Mutations in a nanobody designed against an ABM domain-containing protein

The target was an ABM domain-containing protein, with the sequence: MPIARYWVVKTGGNEVTEDMVNVWKENFLDYAMQNGCLRGALVADDERIIAVSMWPDMAALEAVVESDHYSVIGEAVGASWGAGGIDLSEDIEFVCNGDVLAMMVPGGM

The starting nanobody, numbered sequentially along its chain, was: QVQLVESGGALVQPGGSLRLSCAASGFSIDDKLLRWYRQAPGKEREWVAGMRALSGTLSYEDSVKGRFTISRDDARNTVYLQMNSLKPEDTAVYYCNVKGFFEYWGQGTQVTVSS

Modelled complex:
Amino acid sequence: MPIARYWVVKTGGNEVTEDMVNVWKENFLDYAMQNGCLRGALVADDERIIAVSMWPDMAALEAVVESDHYSVIGEAVGASWGAGGIDLSEDIEFVCNGDVLAMMVPGGM
Amino acid sequence: QVQLVESGGALVQPGGSLRLSCAASGFSIDDKLLRWYRQAPGKEREWVAGMRALSGTLSYEDSVKGRFTISRDDARNTVYLQMNSLKPEDTAVYYCNVKGFFEYWGQGTQVTVSS
């Protein structure tokens, strides 16, 4: 069963910059897509940044989040977002991983 | 700030039991790979036990299977290692490791098994 992951971070009123988006995309999303991620998005409003990713199963997601490279990504993203005022060691509000119970996409998914 | 602090290490006789605790502060242990390692004098640090990040699947090094149990208390944000039927070969500094987007290590706690 597909898994959706929501990784939710408080902005603390800081703006989400193009550099922050690019560092997340080029580090996390590129790696995730090479390692079984089906799709992903980074969304934000004034209060939160949410990284959304979808995976074929928990095992695929688990392998990525346990990998050494995931921690390498954590350091890179942490430095970029930290320069923007968002301390990922403290500002993560929650992480949710759940079964996708219903979904529709153009073209039959 | 962000810390992992092990406690519970002691001198015990062969056949005894100990419970090690690893208290996390500044971050949640939820959604993380939880592991215990140990390092005996003059040896490399070796993996002992683990709990998978999402599934919670438990795993153990062969020499400790049936004697050691890794567990967690989410309310206390704490990882445990219950060690039963201790042997002199279990003498080591025991380290807690929590791995996710960031990876953290504790300072270690000494376990000595001797008559």

All structures and binding effects described here were computed, and none was measured.

1. Mutating leucine 54 to tyrosine in the nanobody's CDR2 made it far less likely to bind, by the model, than the starting design, which remained the reference. Leu54 had rested against the target's helical residues Met58, Leu61 and Glu62, its backbone hydrogen-bonding to Glu62. The variant could not be placed reliably, perhaps because the aromatic ring was too large for this site.

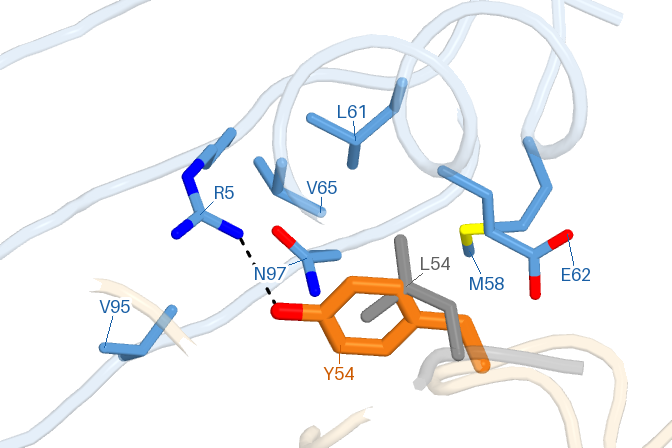
Leucine 54 to tyrosine near target Met58, Leu61 and Glu62, with the old side chain gray, the new one orange and target residues blue. Each close-up shows one of several predicted models, with close polar atoms joined by dashes; the text counts only contacts that most of the models share.

2. Aspartate 31 to methionine, arginine 52 to valine and leucine 54 to lysine together lowered predicted affinity sharply. In CDR1, Asp31 had formed a salt bridge with target Arg5, while Arg52 in CDR2 had paired with target Glu62 and Glu66. The variant removed both charges and put another beside hydrophobic residues, but its binding geometry was uncertain and no single mutation could be blamed.

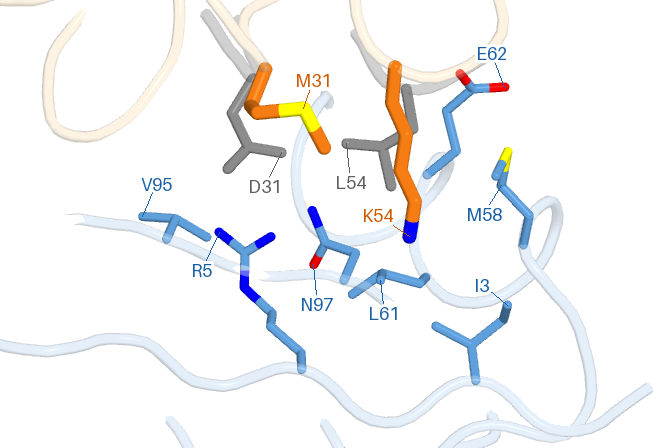
Leucine 54 to lysine and aspartate 31 to methionine, overlaid on the reference pose near target Arg5, Met58 and Glu62.

3. With lysine 99 to asparagine in CDR3, the nanobody was expected to be a weaker binder. Lys99 had made a salt bridge with target Asp68 and hydrogen bonds to Ser71 and the Ser67 backbone. Asn99 kept only the bond to Ser71, suggesting that a short, neutral amide lacked the reach and charge suited to this acidic stretch.

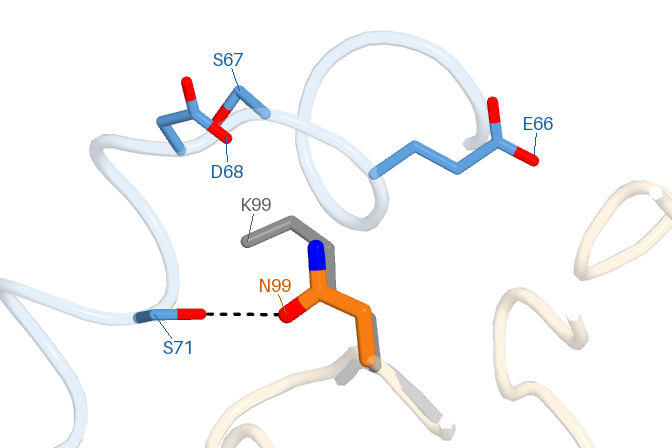
Lysine 99 to asparagine, with target Ser67, Asp68 and Ser71.

4. A variant combining aspartate 31 to threonine, leucine 54 to glutamate and phenylalanine 101 to alanine scored far below the reference. Phe101, in CDR3, had lain against target Trp7, Tyr70, Ile73, Gly74, Val77 and Leu88, a largely nonpolar surface that alanine could hardly cover. Glu54 might also have repelled target Glu62. No dependable complex emerged, and the effects could not be separated.

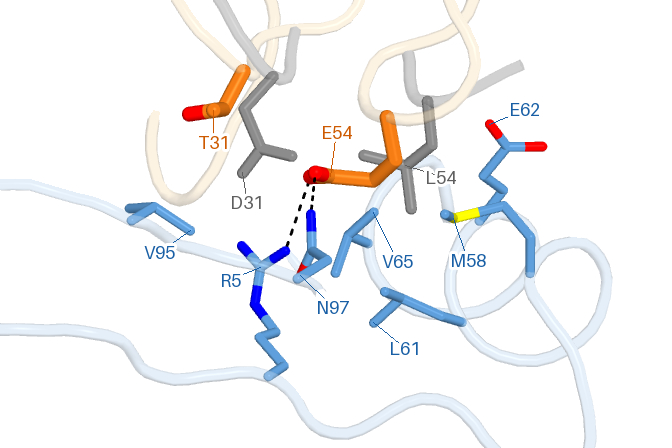
Leucine 54 to glutamate and aspartate 31 to threonine, with target Arg5, Leu61 and Glu62.

5. Leucine 33 to methionine in CDR1 left predicted affinity about the same. Both side chains leaned on target Glu66, so either nonpolar residue seemed adequate. The nanobody's Lys99 gained a hydrogen bond to the Glu66 backbone without evident benefit.

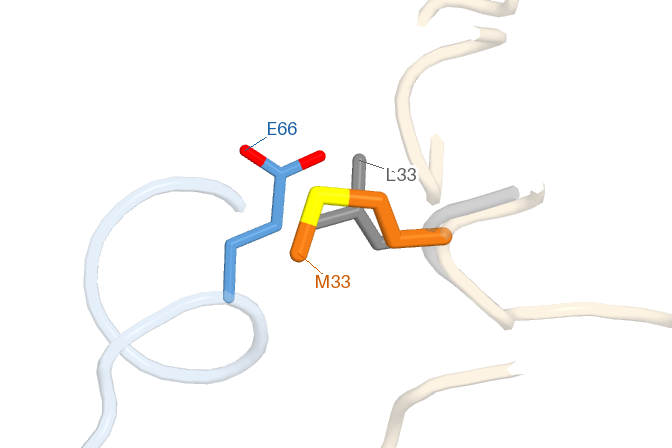
Leucine 33 to methionine beside target Glu66.

6. Aspartate 31 to serine, leucine 54 to histidine and glutamate 103 to asparagine gave what was expected to be a much weaker binder. Glu103, in CDR3, had only grazed target Ser71. Losing the charge opposite Arg5 or placing a polar ring near Met58 and Leu61 seemed likelier causes, although the model offered no trustworthy arrangement to confirm either.

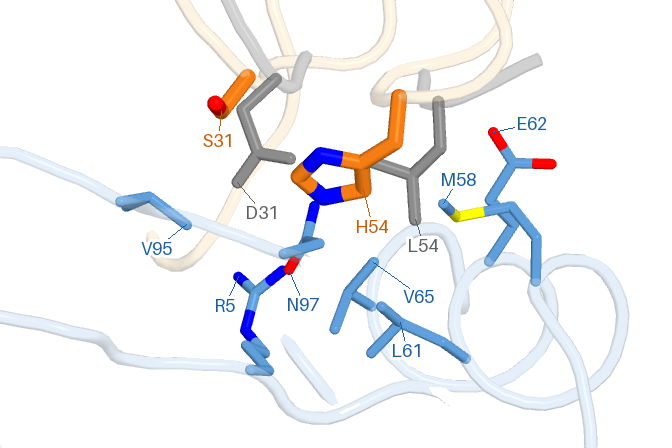
Leucine 54 to histidine and aspartate 31 to serine, with target Arg5, Met58 and Leu61.

7. After mutation of phenylalanine 102 to glutamine in CDR3, the variant scored about level with the reference. Phe102 had contacted target Gly74 and Leu88, whereas Gln102 lay against Ser89, and the nanobody's Lys99 lost its hydrogen bond to Ser71. Neither the ring nor that bond appeared essential.

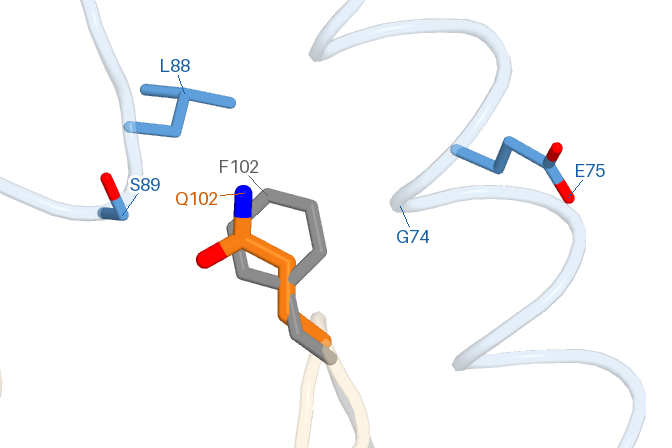
Phenylalanine 102 to glutamine, with target Gly74, Leu88 and Ser89.

8. Leucine 33 to histidine, arginine 52 to tyrosine and phenylalanine 101 to leucine made the nanobody much less likely to bind, by the model. Leu33 and Arg52 had both met target Glu66, and Phe101 had covered the patch around Trp7. New rings might have crowded the first site, or leucine underfilled the second, but the variant's placement was too uncertain to tell.

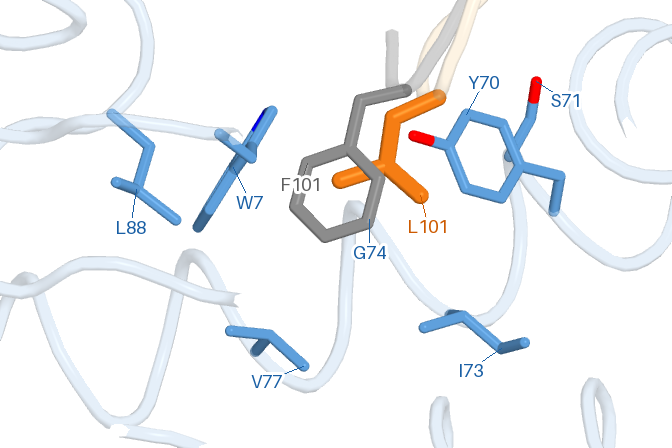
Phenylalanine 101 to leucine, overlaid on the reference pose near target Trp7, Tyr70 and Leu88.

9. Predicted affinity increased with leucine 54 to isoleucine, and this variant became the reference. Ile54 retained the contacts with target Met58, Leu61 and Glu62, including the backbone hydrogen bond, and additionally reached Asn97 on a strand. Branching closer to the backbone probably improved the fit without adding bulk or polarity.

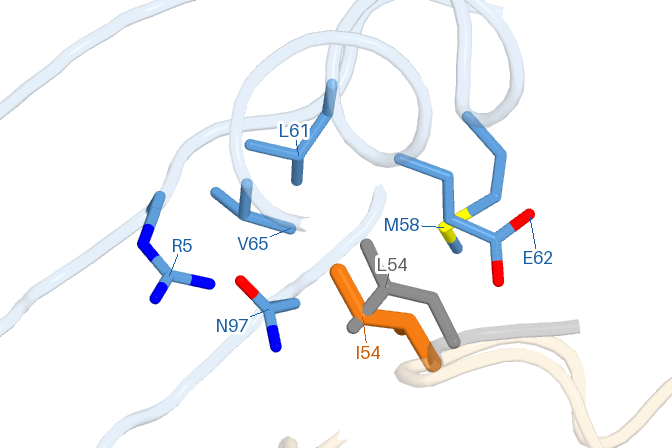
Leucine 54 to isoleucine, with target Met58, Leu61, Glu62 and Asn97.

10. Phenylalanine 102 to tyrosine produced no appreciable change in predicted affinity and was not retained. In the new reference, Phe102 touched target Gly74, Leu88 and Ser89, and Tyr102 kept the latter pair. As with glutamine, the position seemed to tolerate a polar group.

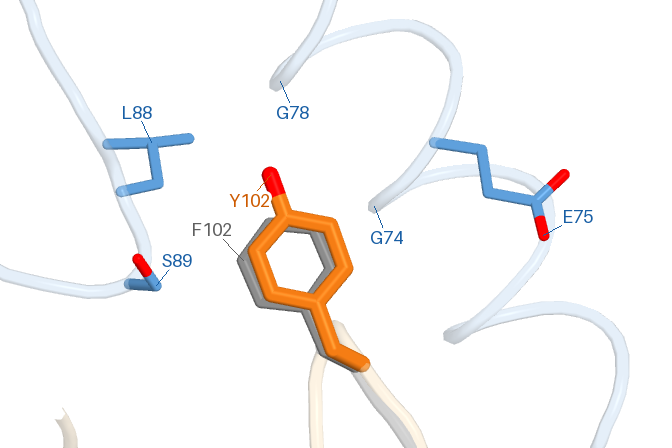
Phenylalanine 102 to tyrosine, with target Gly74, Leu88 and Ser89.

11. The combination of leucine 33 to serine, isoleucine 54 to glutamate and phenylalanine 101 to proline scored far below the reference. It removed hydrophobic side chains facing target Glu66, Leu61 and Trp7, respectively, and proline might also have distorted CDR3. The model found no convincing binding mode, leaving each mutation's share unknown.

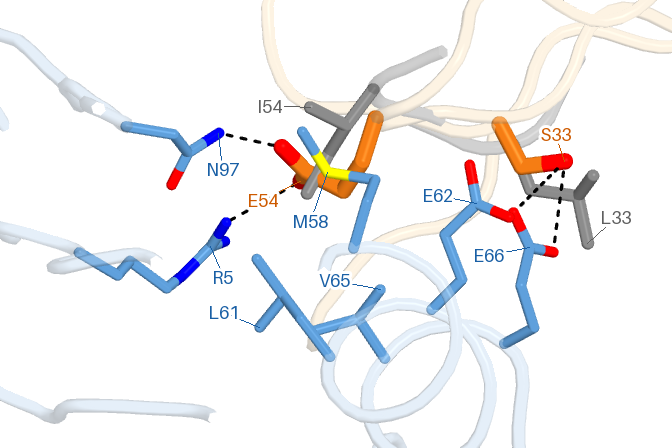
Isoleucine 54 to glutamate and leucine 33 to serine, with target Leu61, Glu62 and Glu66.

12. Predicted affinity decreased when aspartate 31 was mutated to leucine. Leu31 still touched target Val95 but could form neither the salt bridge to Arg5 nor the hydrogen bond to Asn97. The nanobody's Ile54 also lost contact with Asn97, while Phe102 gained one with Gly78. Nonpolar packing was apparently a poor substitute for a carboxylate opposite arginine.

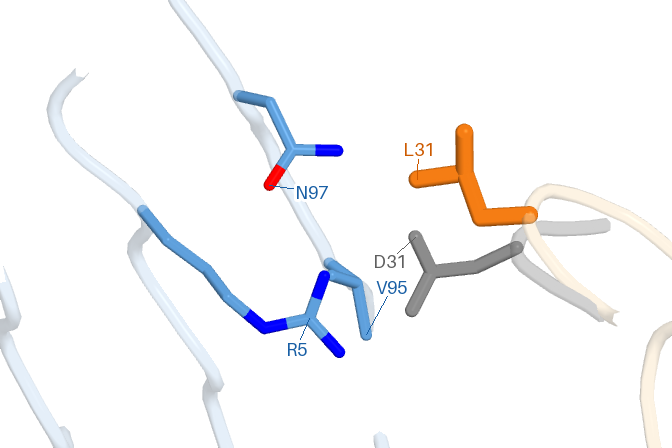
Aspartate 31 to leucine, with target Arg5, Val95 and Asn97.

13. The variant carrying glycine 26 to serine in CDR1 was about as likely to bind as the reference, by the model. Gly26 had skirted the target's loop at Ser89, and Ser26 only brushed Ser89 and Glu90, presumably too lightly to matter.

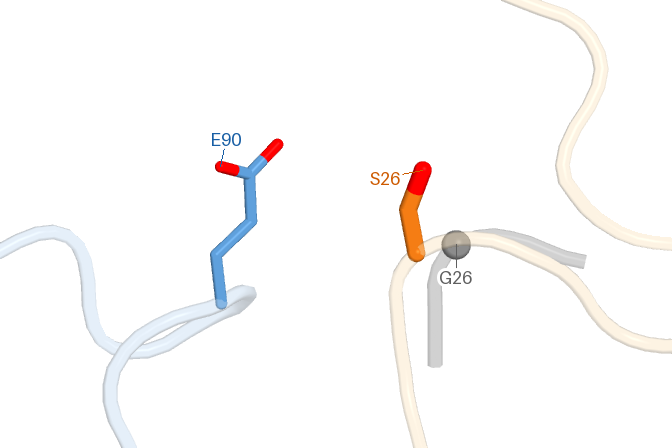
Glycine 26 to serine near target Glu90.

14. With glycine 100 to leucine in CDR3, predicted affinity fell steeply. Gly100 had hydrogen-bonded through its backbone to target Ser71, and the variant yielded no reliable complex. A bulky side chain probably obstructed this close approach to the helix or disfavored a loop conformation accessible to glycine.

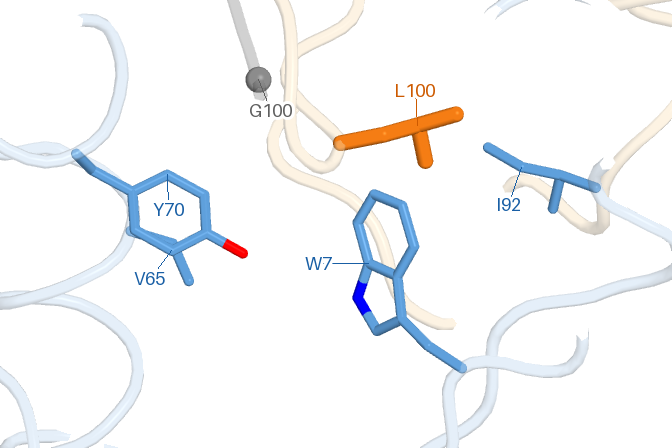
Glycine 100 to leucine, with target Trp7, Val65 and Tyr70.

15. Tyrosine 104 to histidine in CDR3 was expected to bind about as well as the reference. Tyr104 had made only glancing contact with target Ser89, and His104 made no persistent contact, consistent with a peripheral position.

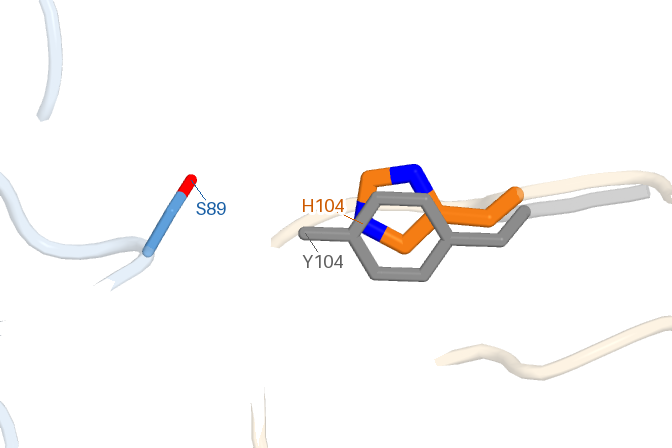
Tyrosine 104 to histidine near target Ser89.

16. Mutating phenylalanine 101 to glutamine gave a variant that scored below the reference. Gln101 stayed against target Trp7 and Tyr70 but lost Ile73, Gly74, Val77 and Leu88. Made alone, this mutation suggested that the patch favored a broad hydrophobic ring over a narrower, polar side chain.

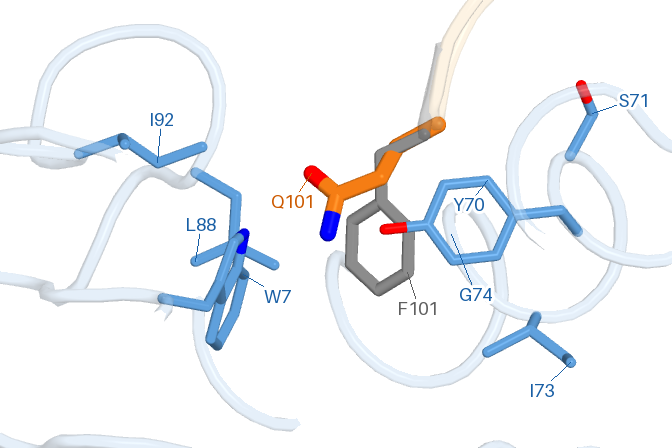
Phenylalanine 101 to glutamine, with target Trp7, Tyr70, Ile73 and Leu88.

17. Glycine 100 to asparagine made the nanobody less likely to bind, by the model. Asn100 preserved the backbone hydrogen bond to target Ser71 and added contact with Tyr70, while neighboring Lys99 lost its own bond to Ser71. Together with the leucine result, this suggested that a side chain here disturbed the loop's fit, even when it made a new contact.

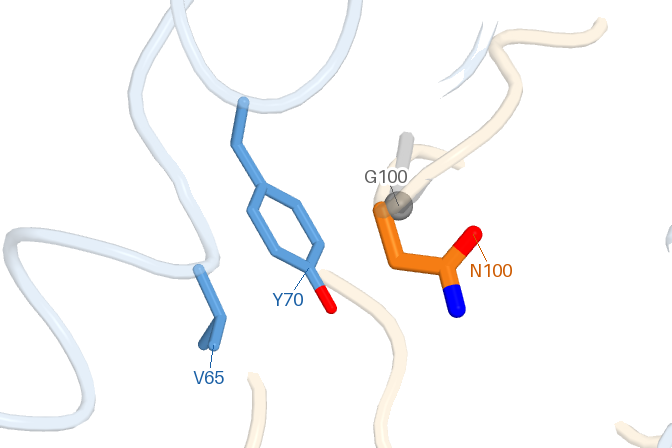
Glycine 100 to asparagine, with target Val65 and Tyr70.

18. Arginine 52 to serine, glycine 56 to glutamine and phenylalanine 102 to tyrosine together increased predicted affinity, and all were carried into the new reference. Ser52 replaced the salt bridges to target Glu62 and Glu66 with a hydrogen bond to Glu62. Gln56, in CDR2, remained at the fringe of Glu62, and Tyr102 added Glu75 to the phenylalanine's contacts. The nanobody's Lys99 lost its salt bridge to Asp68. These contacts did not readily explain the gain. Tyr102 alone had been neutral, and neither CDR2 mutation was isolated.

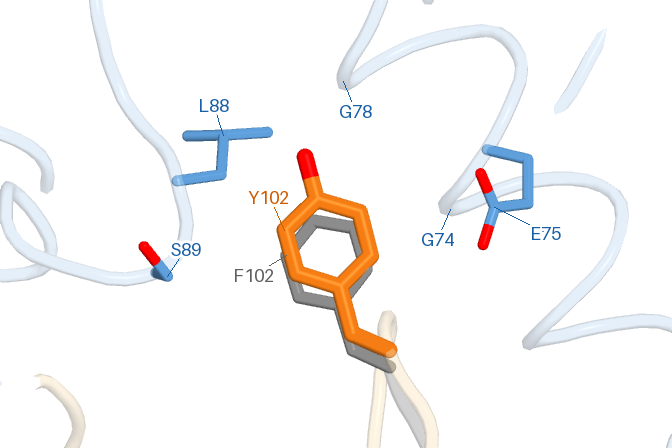
Phenylalanine 102 to tyrosine, with target Gly74, Glu75, Leu88 and Ser89.

19. The variant with lysine 32 to tyrosine in CDR1 was expected to be a stronger binder and became the reference. Neither residue contacted the target consistently, so the effect was presumably indirect, perhaps through loop shape. The nanobody's Ile54 now reached target Val65, and Lys99 settled against Asp68 and regained that salt bridge. Lys99 nevertheless lost its hydrogen bonds to Ser67 and Ser71, as did Asp31 its bond to Asn97.

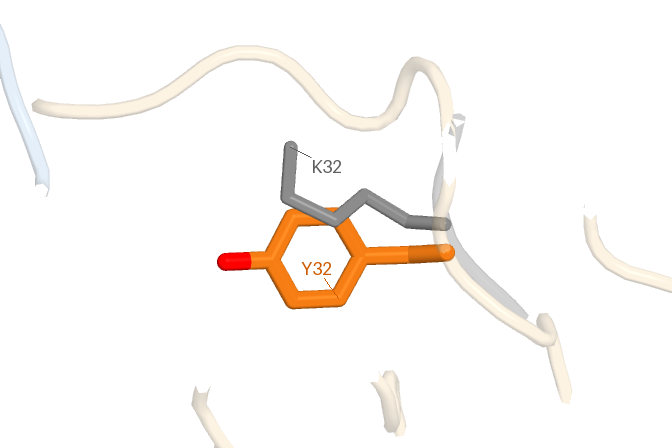
Lysine 32 to tyrosine, with no target residue close enough to be drawn.

The best design therefore carried Tyr32, Ser52, Ile54, Gln56 and Tyr102. It scored far above the starting nanobody, and its interface was predicted with confidence.

Its sequence was: QVQLVESGGALVQPGGSLRLSCAASGFSIDDYLLRWYRQAPGKEREWVAGMSAISQTLSYEDSVKGRFTISRDDARNTVYLQMNSLKPEDTAVYYCNVKGFYEYWGQGTQVTVSS

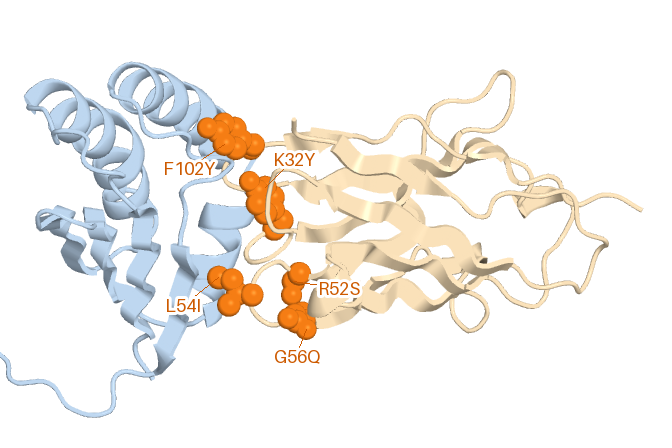
The final complex, with the target pale blue, the nanobody pale orange and side chains that differ from the start as orange spheres.

For this target, the predictions favored two hydrophobic anchors on the binder. One was isoleucine at 54, fitted against target Met58, Leu61, Glu62, Val65 and Asn97. The other was phenylalanine at 101, covering target Trp7, Tyr70, Gly74, Val77 and Leu88, and preceded by a glycine whose backbone bonded to Ser71. Around these, they favored aspartate at 31 opposite target Arg5 and lysine at 99 near Asp68 and the Glu66 backbone. The best design also engaged target Glu62 through Ser52, Ser55 and the CDR2 backbone, and Glu66 through Leu33 and Ala53, so arginine at 52 appeared dispensable. Tyrosine at 32 seemed to help indirectly, while binder positions 26, 33, 102 and 104 tolerated the single mutations tried.

The predictions argued against tyrosine at 54, leucine or asparagine at 100, glutamine at 101, and the uncharged replacements tested singly at 31 and 99. Charged or polar residues at 54 and alanine, leucine or proline at 101 also seemed best avoided, although they were tested only alongside other mutations.